# Design review: a minibinder against a DUF2147 domain-containing protein

Target, the DUF2147 domain-containing protein from Hyphomicrobiales (possibly one domain of it): MIDLLASSIVAVFTGLLSGPSAMATPFGIWQRADAQIEARFYPCGDKLCARVTAAKDKTARVRSGTALIQSAAKTGHNMWEGPVLDIDSSRTVAGVITLQGSETLSLKGCTATVFCRIDTWHRVK

Starting minibinder, 67 residues: QEIPINAVEIYFADDITAEERAEAEDLAYDYLRKYPRFAENGEIELDITDRAQLERFKREMRALLAE

Predicted starting complex, target first:
């Protein structure tokens, strides 16, 4: 009576079998990997938008409601491009958003054209 | 709140000289010193694929650093 552990492993794989790539969406609540910023990603027409919902850094806390992504166009299967706010400099930079599965996305923001920061975000909801 | 200086991944096309690479790297690290939170949790990448990108990067970065 020992295959109960295998059943538990199968239950985990069942969650993966629900087709995460085919059902993956950029929309929802996401948190940057350092846990300092949380944002809602949502549809704005046929584009992708995002607004800050929470920020722990005191310099960024007063910016809840701030537009992080203002109308990024889909440019690939799991890729969007458009203006993104660099909160540290208050500058709009060229952004590339890449969905890397149902629970992870990459946000690349470039200043001076080729000097980029690449952030990992994790889904909260 | 200290940023490791070696956290930047830097790529240059083969025809960019060592002197040009050093100047571009100095500008990139000056920006990180001015905005240390820019690299706190992410990866920083500088990818210069030709001389036109190098010249644009230098011009734009100098303008940002002068602010």
């Amino acid at each position: 009576m020992i295959d109960l552990l295998a059943s538990s492993i199968v239950a985990v794989f069942t969650g993966l079998l629900s087709g995460p790539s085919a059902m993956a969406t950029p929309f929802g609540i996401w948190q940057r990997a350092d846990a300092q910023i949380e944002a809602r990603f949502y549809p704005c027409g046929d584009k992708l938008c995002a607004r800050v919902t929470a920020a722990k850094d005191k310099t960024a806390r007063v910016r809840s409601g701030t537009a992080l992504i203002q109308s990024a166009a889909k440019t690939g299967h799991n890729m969007w491009e458009g203006p993104v706010l660099d909160i540290d400099s208050s500058r709009t930079v060229a952004g590339v958003i890449t969905l890397q599965g149902s629970e992870t996305l990459s946000l690349k923001g470039c200043t001076a054209t080729v000097f980029c920061r690449i952030d990992t975000w994790h889904r909260v909801k | 709140q200290e940023i490791p200086i070696n956290a930047v991944e830097i790529y240059f096309a083969d025809d960019i000289t060592a002197e040009e690479r050093a100047e571009a790297e100095d500008l990139a690290y000056d920006y990180l010193r001015k905005y240390p939170r820019f690299a706190e949790n992410g990866e920083i990448e500088l990818d210069i694929t030709d001389r036109a990108q190098l010249e644009r990067f230098k011009r734009e970065m100098r303008a940002l650093l002068a602010e």

The site centred on a target strand and the loop leading into it. Strand 2 of the starting binder made backbone hydrogen bonds to target Val114, Cys116 and Ile118, while side chains from that strand and helices 1 and 3 gathered around target Phe115. Beside this lay a polar patch of the target formed by Asp86, Asp88, Ser89, Arg91 and Arg117.

All complexes described here were modelled, and the binding outcomes are predictions from those models, not measurements.

## The polar patch

The first mutant combined F38W with E60T and was predicted to bind better than the start. In binder helix 2, Phe38 had rested against target Asp86 and Arg117. Trp38 kept the backbone hydrogen bond to Arg117, added a hydrogen bond to Asp86 and reached target Asp88, Phe115 and Cys116. In binder helix 3, Thr60 still touched target Ala112 but gave up the glutamate's hydrogen bonds to target Thr113. An indole offers both a broad face and a donor for a carboxylate, which may explain the gain, although neither mutation was tested alone. This mutant became the current lead.

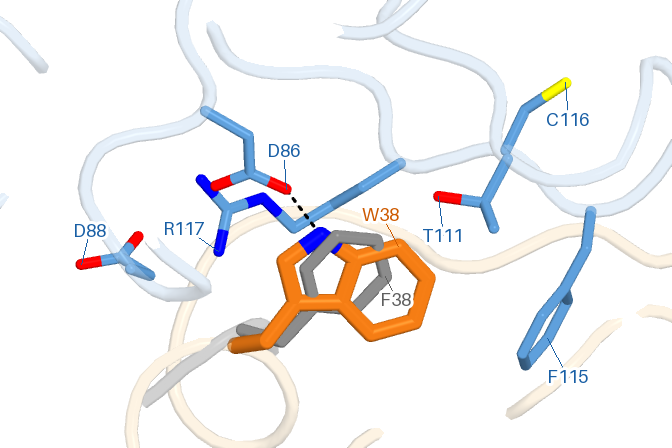
F38W beside target Asp86, Asp88, Phe115 and Arg117, with the old side chain in gray, the new one in orange and target residues in blue. These views use one predicted model apiece and draw its polar contacts as dashes; a bond that most other predictions lack is treated as absent in the text.

With Y31L and E67D, computed binding went far down from the current lead. Leu31 in binder helix 1 still met target Phe115, but the shorter Asp67 at the binder's end lost the salt bridge to target Arg91. The hydrogen bond from binder Tyr35 to that arginine also disappeared. Losing the aromatic ring, the looser hold on Arg91, or both could have been responsible.

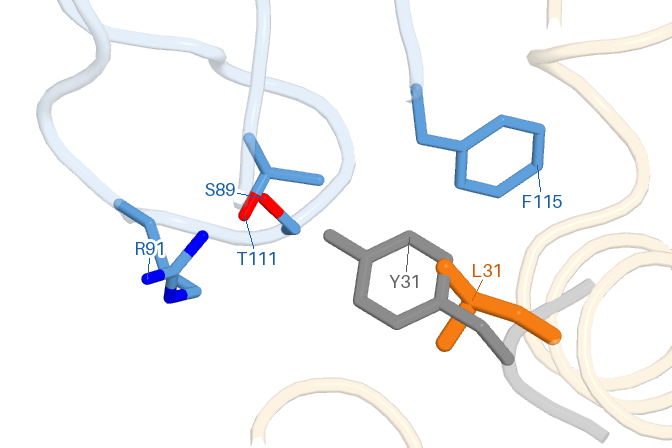
Y31L with target Ser89, Arg91, Thr111 and Phe115.

The mutant carrying G42Y and Q53M was predicted to bind much worse. Gly42, in the binder loop before strand 2, had only grazed target Arg117, Ile118 and Asp119, and tyrosine found no lasting partner. Met53 in binder helix 3 lay against target Val114 as glutamine had. Binder Trp38 lost touch with target Asp88, but these modest changes did not explain so large a drop.

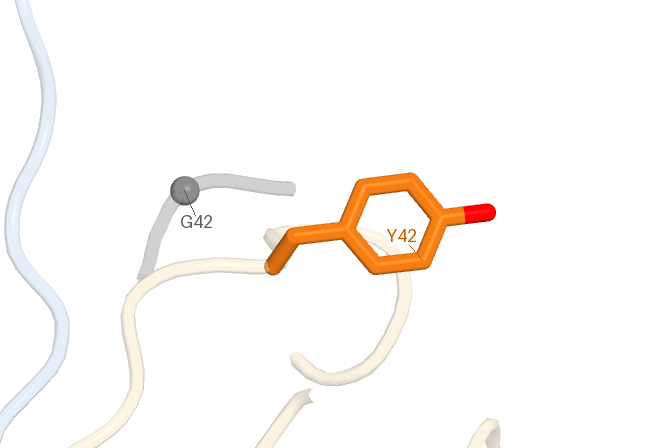
G42Y, with the old binder laid onto the new pose and no target residue near enough to draw.

## The paired strand and the surroundings of target Phe115

E45D and L46P, both in binder strand 2, sent computed binding sharply down. Glu45 had made a salt bridge to target Lys108 and a backbone hydrogen bond to target Cys116, while Leu46 had covered target Val114 and Phe115. The mutant could not be placed reliably on the target. Proline lacks an amide hydrogen and constrains the backbone, so a disrupted strand is a plausible cause.

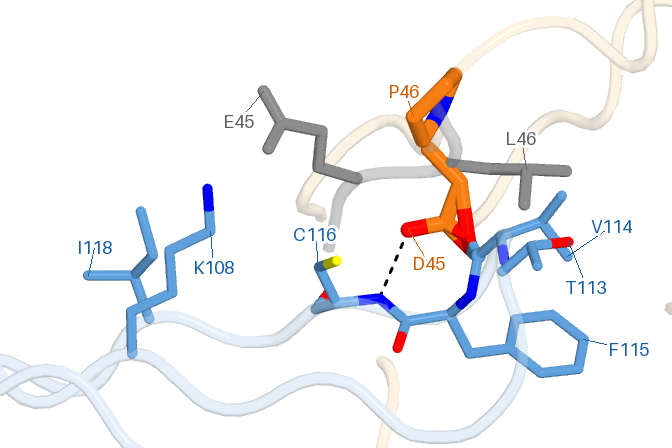
E45D and L46P with target Lys108, Val114, Phe115, Cys116 and Ile118.

Pairing L46Y with E67Y also gave a mutant predicted to bind far worse. Its docking was too uncertain for new contacts to be read. Tyrosine may have been too bulky or polar for the place binder Leu46 occupied against target Val114 and Phe115, although the other mutation also removed the charge that had paired with target Arg91.

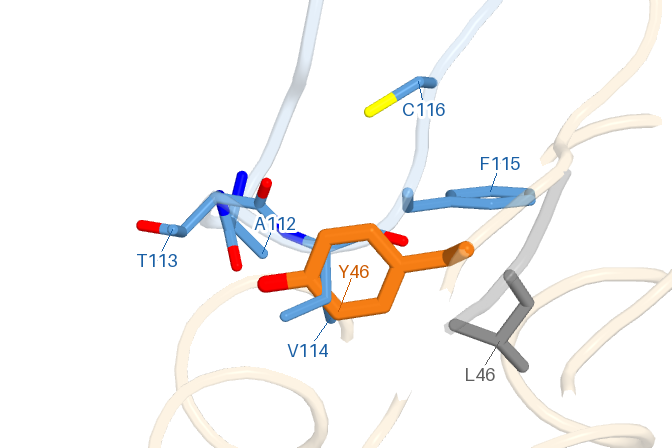
L46Y laid onto the earlier design's pose, near target Ala112, Val114 and Phe115.

For R37Y, I44S and F57W together, computed binding fell steeply, and the binder shifted on the target. In helix 2, Tyr37 replaced the arginine's salt bridge to target Asp57 with hydrogen bonds to target Asp86 and Arg117, while binder Trp38 lost its own bond to Asp86. Ser44 in binder strand 2 bonded to the target backbone instead of leaning on target Phe115. Trp57 in binder helix 3 merely skimmed the surface, where phenylalanine had pressed against target Val114 and Phe115. The new polar contacts apparently could not replace that hydrophobic packing.

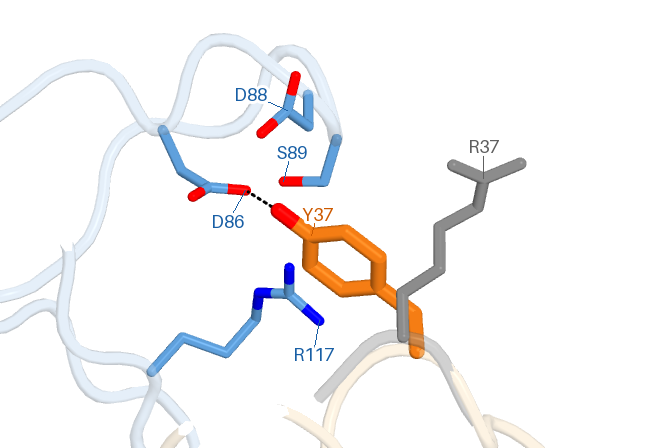
R37Y with target Asp86, Asp88, Ser89 and Arg117, the old binder laid onto the new pose.

A mutant with L46A and F57L was predicted to bind much worse. Each of these binder positions had touched both Val114 and Phe115 of the target. Afterwards Ala46 reached only Phe115 and Leu57 only Val114, suggesting that the smaller side chains left the hydrophobic centre underfilled.

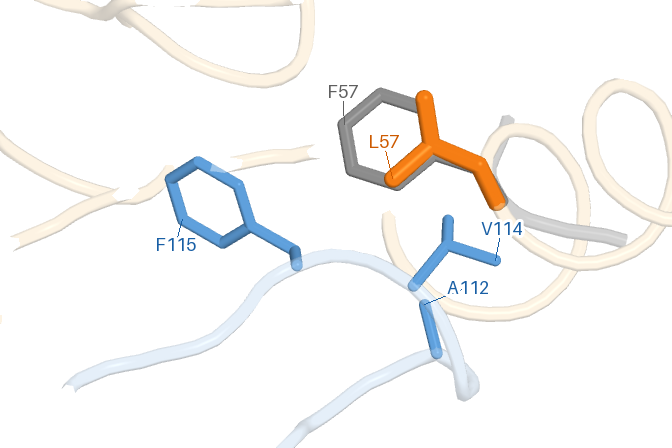
F57L beside target Ala112, Val114 and Phe115.

W38H with T60F brought computed binding far down, and no dependable bound arrangement emerged. Histidine at binder position 38 may have been too small to span target Asp86 and Phe115 as tryptophan had. Alternatively, phenylalanine may have crowded the spot where binder Thr60 met target Ala112.

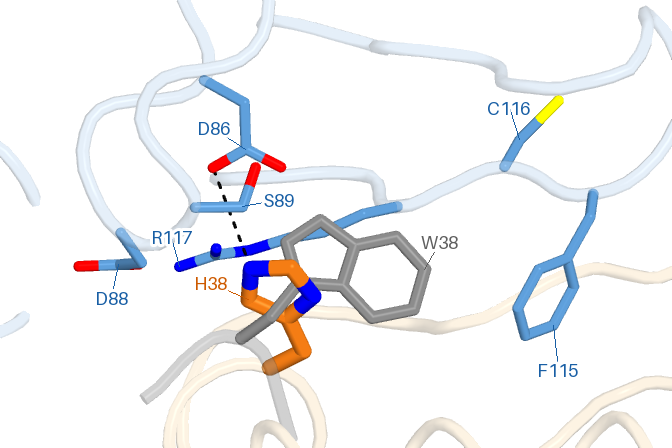
W38H with target Asp86, Asp88, Phe115 and Arg117.

With V8I and E45I, computed binding went up. Val8, in a binder loop, had made no persistent contact, whereas the slightly longer isoleucine reached target Phe115. Binder Ile45 kept the backbone bond to target Cys116 but lost the salt bridge to target Lys108 and the contact with target Ile118. Extra cover for Phe115 and isoleucine's preference for strands may each have helped. Both mutations were carried into the current lead.

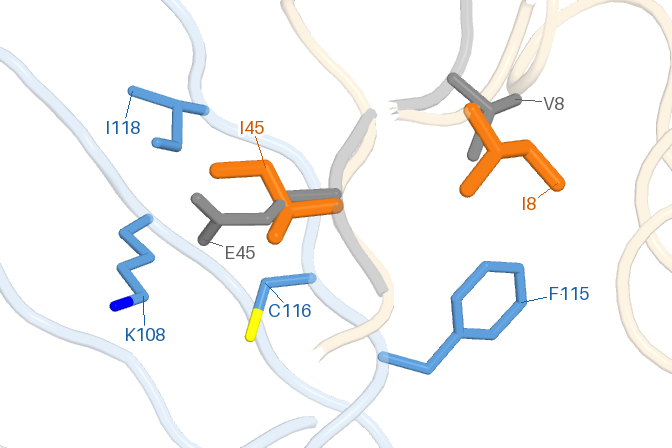
E45I and V8I with target Lys108, Phe115, Cys116 and Ile118.

## The rim of the interface

The mutant combining G42P, T60E and L64I was predicted to bind better. Binder Pro42 had no stable target contact, though it may have stiffened its loop. The restored Glu60 again hydrogen-bonded to target Thr113, and Ile64 in binder helix 3 lay against target Arg91 as leucine had. Binder Tyr31 and Trp38 now reached target Thr111, although Trp38 lost its backbone bond to target Arg117. The contributions could not be separated, and all three mutations entered the current lead.

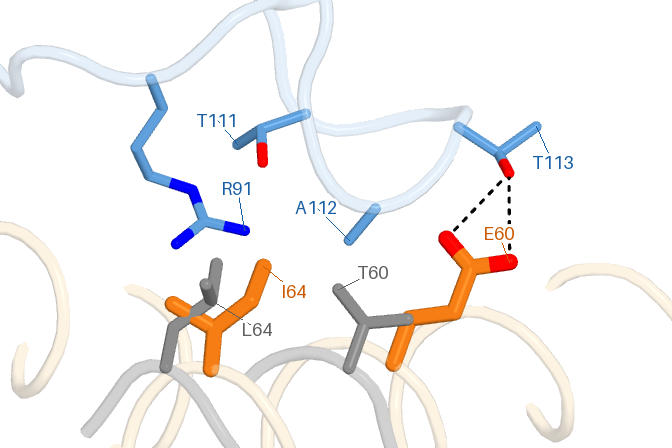
T60E and L64I with target Arg91, Thr111, Ala112 and Thr113.

Computed binding went down with R37Q, E43Y and D47L. Binder Gln37 still touched target Asp88 but lacked the salt bridge that arginine made there in the current lead. In binder strand 2, Tyr43 and Leu47 preserved the backbone bonds to target Ile118 and Val114. The cost may have come from the missing charge pair, or from binder Asn41 losing its hold on target Arg117 and Asp119.

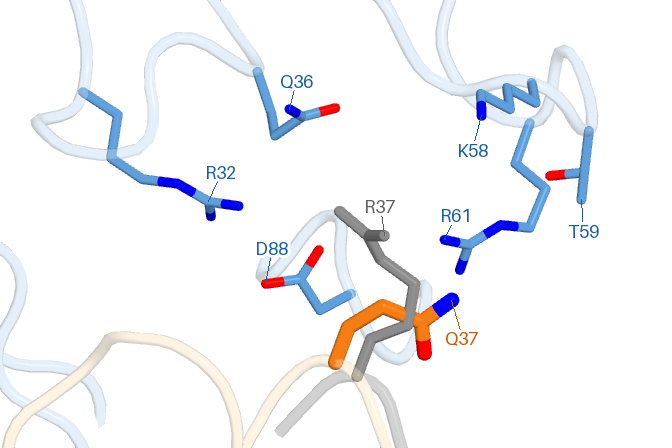
R37Q with target Gln36, Lys58, Thr59 and Asp88.

E43Q with M61L left predicted binding about the same, and the current lead was retained. Binder Gln43 kept the backbone bond and packing with target Ile118, and Leu61 in helix 3 took over methionine's contact with target Phe115. These conservative replacements seemed to do the same jobs, even though binder Glu60 lost its hydrogen bond to target Thr113.

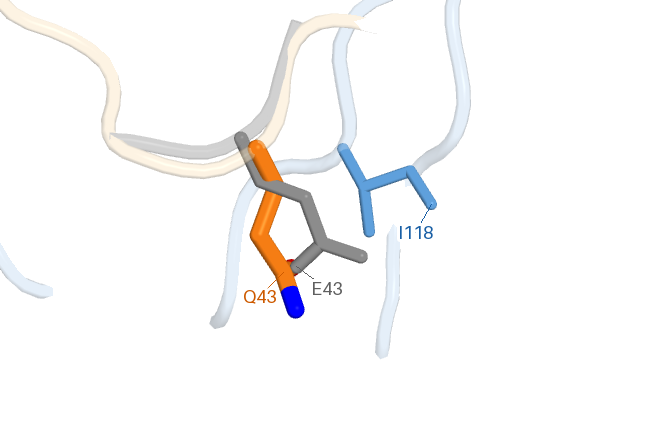
E43Q beside target Ile118.

The A28E, D47E and Q53R mutant was predicted to bind worse. Glu28 in binder helix 1 still met target Phe115, and binder Glu47 and Arg53 kept their positions' contacts with target Val114. Binder Ile8, however, came away from Phe115. Placing new charges against these nonpolar target side chains may have been unfavorable.

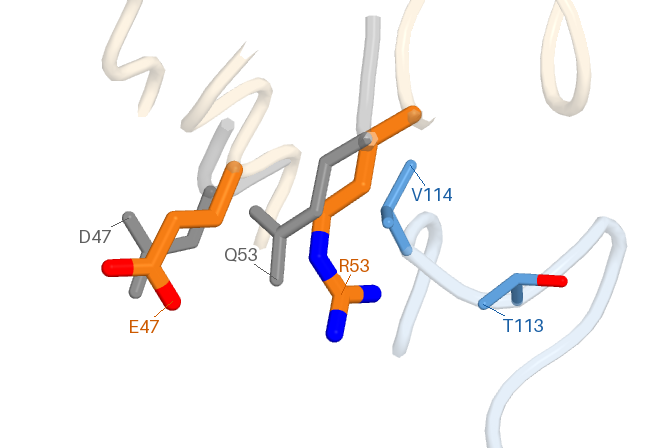
Q53R and D47E with target Thr113 and Val114.

Y31W, I64L and E67L together made no appreciable difference to computed binding and were not kept. Binder Trp31 retained target Thr111 and Phe115 and extended to target Ser89 and Arg91. Binder Leu64 stayed against Arg91, while Leu67 gave up the salt bridge to it. That arginine also gained a hydrogen bond from binder Tyr35 and a nearby like charge in binder Lys34, so gains and losses may have cancelled.

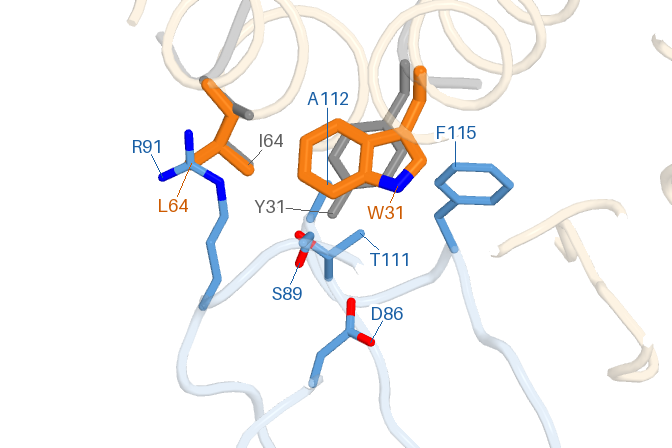
Y31W and I64L with target Ser89, Arg91, Thr111 and Phe115.

## Around target Asp86 and Arg117

With A7V and W38F, the binder was predicted to bind far worse. Its loop position 7 made no consistent target contact before or after. Binder Phe38 retained only target Phe115 and Arg117, losing the hydrogen bond to target Asp86 and the rest of tryptophan's broad footprint. That loss seemed the likelier cause, though an effect of Val7 on the fold could not be excluded.

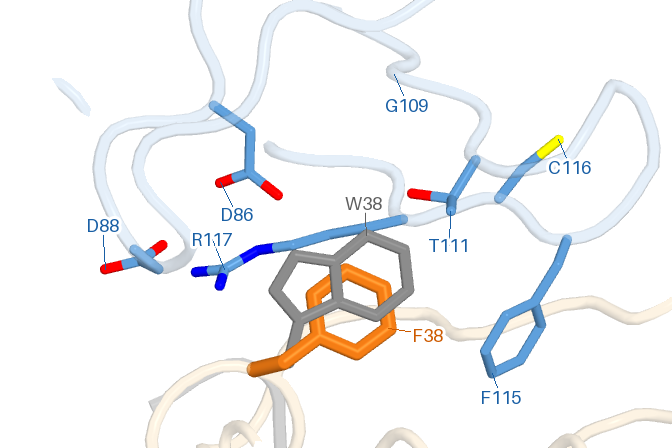
W38F with target Asp86, Asp88, Thr111, Phe115 and Arg117.

Combining I8V with W38F lowered computed binding. Binder Val8 now only brushed target Phe115, and binder Phe38 kept just a glancing contact with target Asp88. Both smaller side chains appeared to lose useful reach, but the contacts did not explain why this drop was milder than the preceding one.

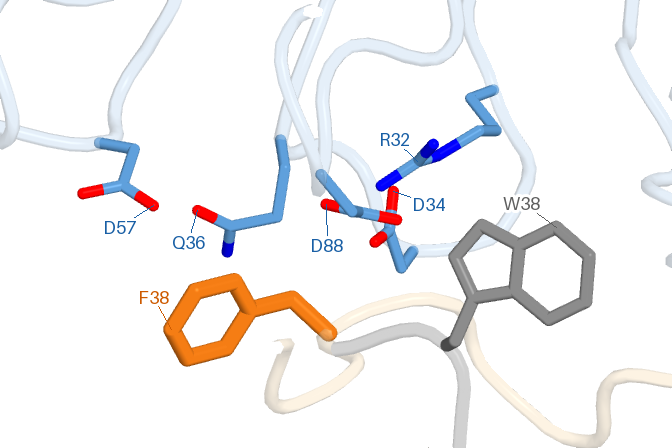
W38F with target Arg32, Asp34, Gln36, Asp57 and Asp88, the old binder laid onto the new pose.

Y35F and I44Y produced a large fall in computed binding. Phe35, in a binder loop, stayed on target Ser89 but left target Arg91. Binder Tyr44 kept the contact with target Phe115 and added a hydrogen bond to target Arg117, yet binder Trp38 lost target Asp86 and Thr111. The larger residue at position 44 may have displaced the tryptophan, or the missing hydroxyl at position 35 may have mattered.

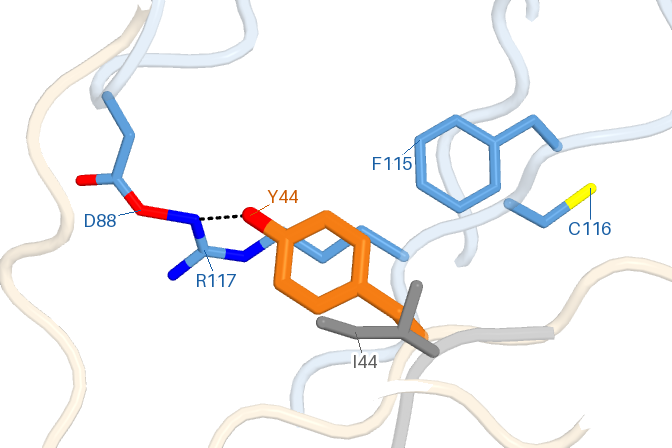
I44Y with target Asp88, Phe115, Cys116 and Arg117.

The mutant bearing Y35Q and W38E was predicted to bind much worse, and its position on the target was unresolved. It removed the binder rings that had covered the polar patch, from target Ser89 and Arg91 across to Arg117. Glutamate at position 38 would also be expected to repel target Asp86 and Asp88.

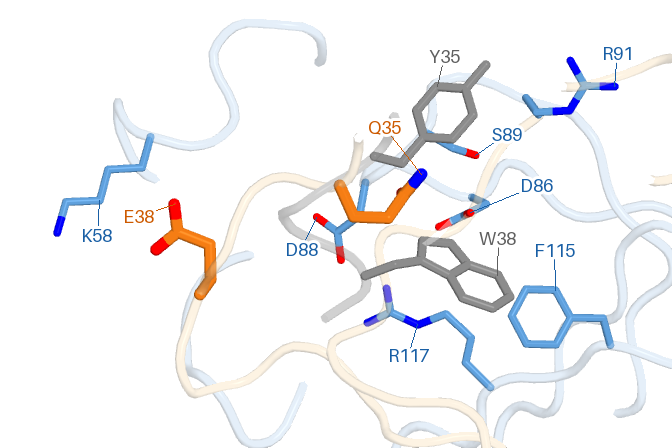
W38E and Y35Q laid onto the earlier design's pose, with target Asp86, Asp88, Ser89, Arg91 and Arg117.

## The interface as a whole

The best design was the lead established by G42P, T60E and L64I: QEIPINAIEIYFADDITAEERAEAEDLAYDYLRKYPRWAENPEIILDITDRAQLERFKREMRAILAE

It differed from the start by V8I, F38W, G42P, E45I and L64I, position 60 having returned to glutamate. It was predicted to bind far better than the start, with a confidently modelled interface.

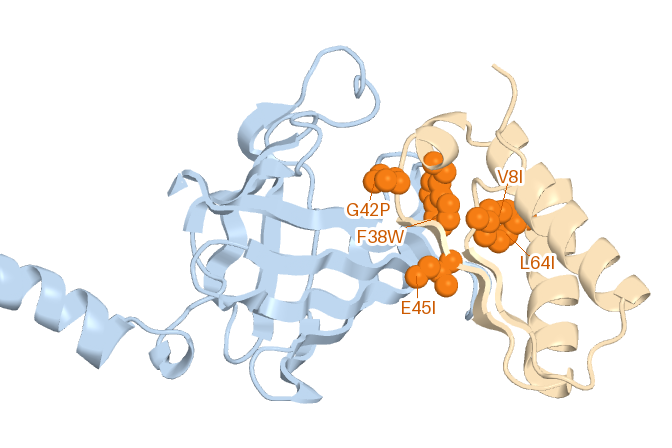
The whole final complex, with the target in pale blue, the binder in pale orange and side chains that differ from the start as orange spheres.

Because mutations came in groups, preferences at single positions remain inferences. The predictions favored a binder strand whose positions 43, 45 and 47 paired through the backbone with target Ile118, Cys116 and Val114, with no need for a salt bridge from position 45. Around target Val114 and Phe115, they favored closely fitting hydrophobic binder residues: Ile8, Ala28, Ile44, Leu46, Phe57, methionine or leucine at 61, and an aromatic ring at 31.

At the polar patch, the predictions favored binder Trp38, which joined a hydrogen bond to target Asp86 with broad packing, supported by binder Tyr35 and a positive Arg37 near target Asp88. Binder positions 60, 64 and 67 allowed some variation. Computed binding went down in mutants that put proline in the strand, shrank or enlarged residues 44, 46 or 57, brought new charges against the hydrophobic centre or replaced Trp38, making these the changes to avoid.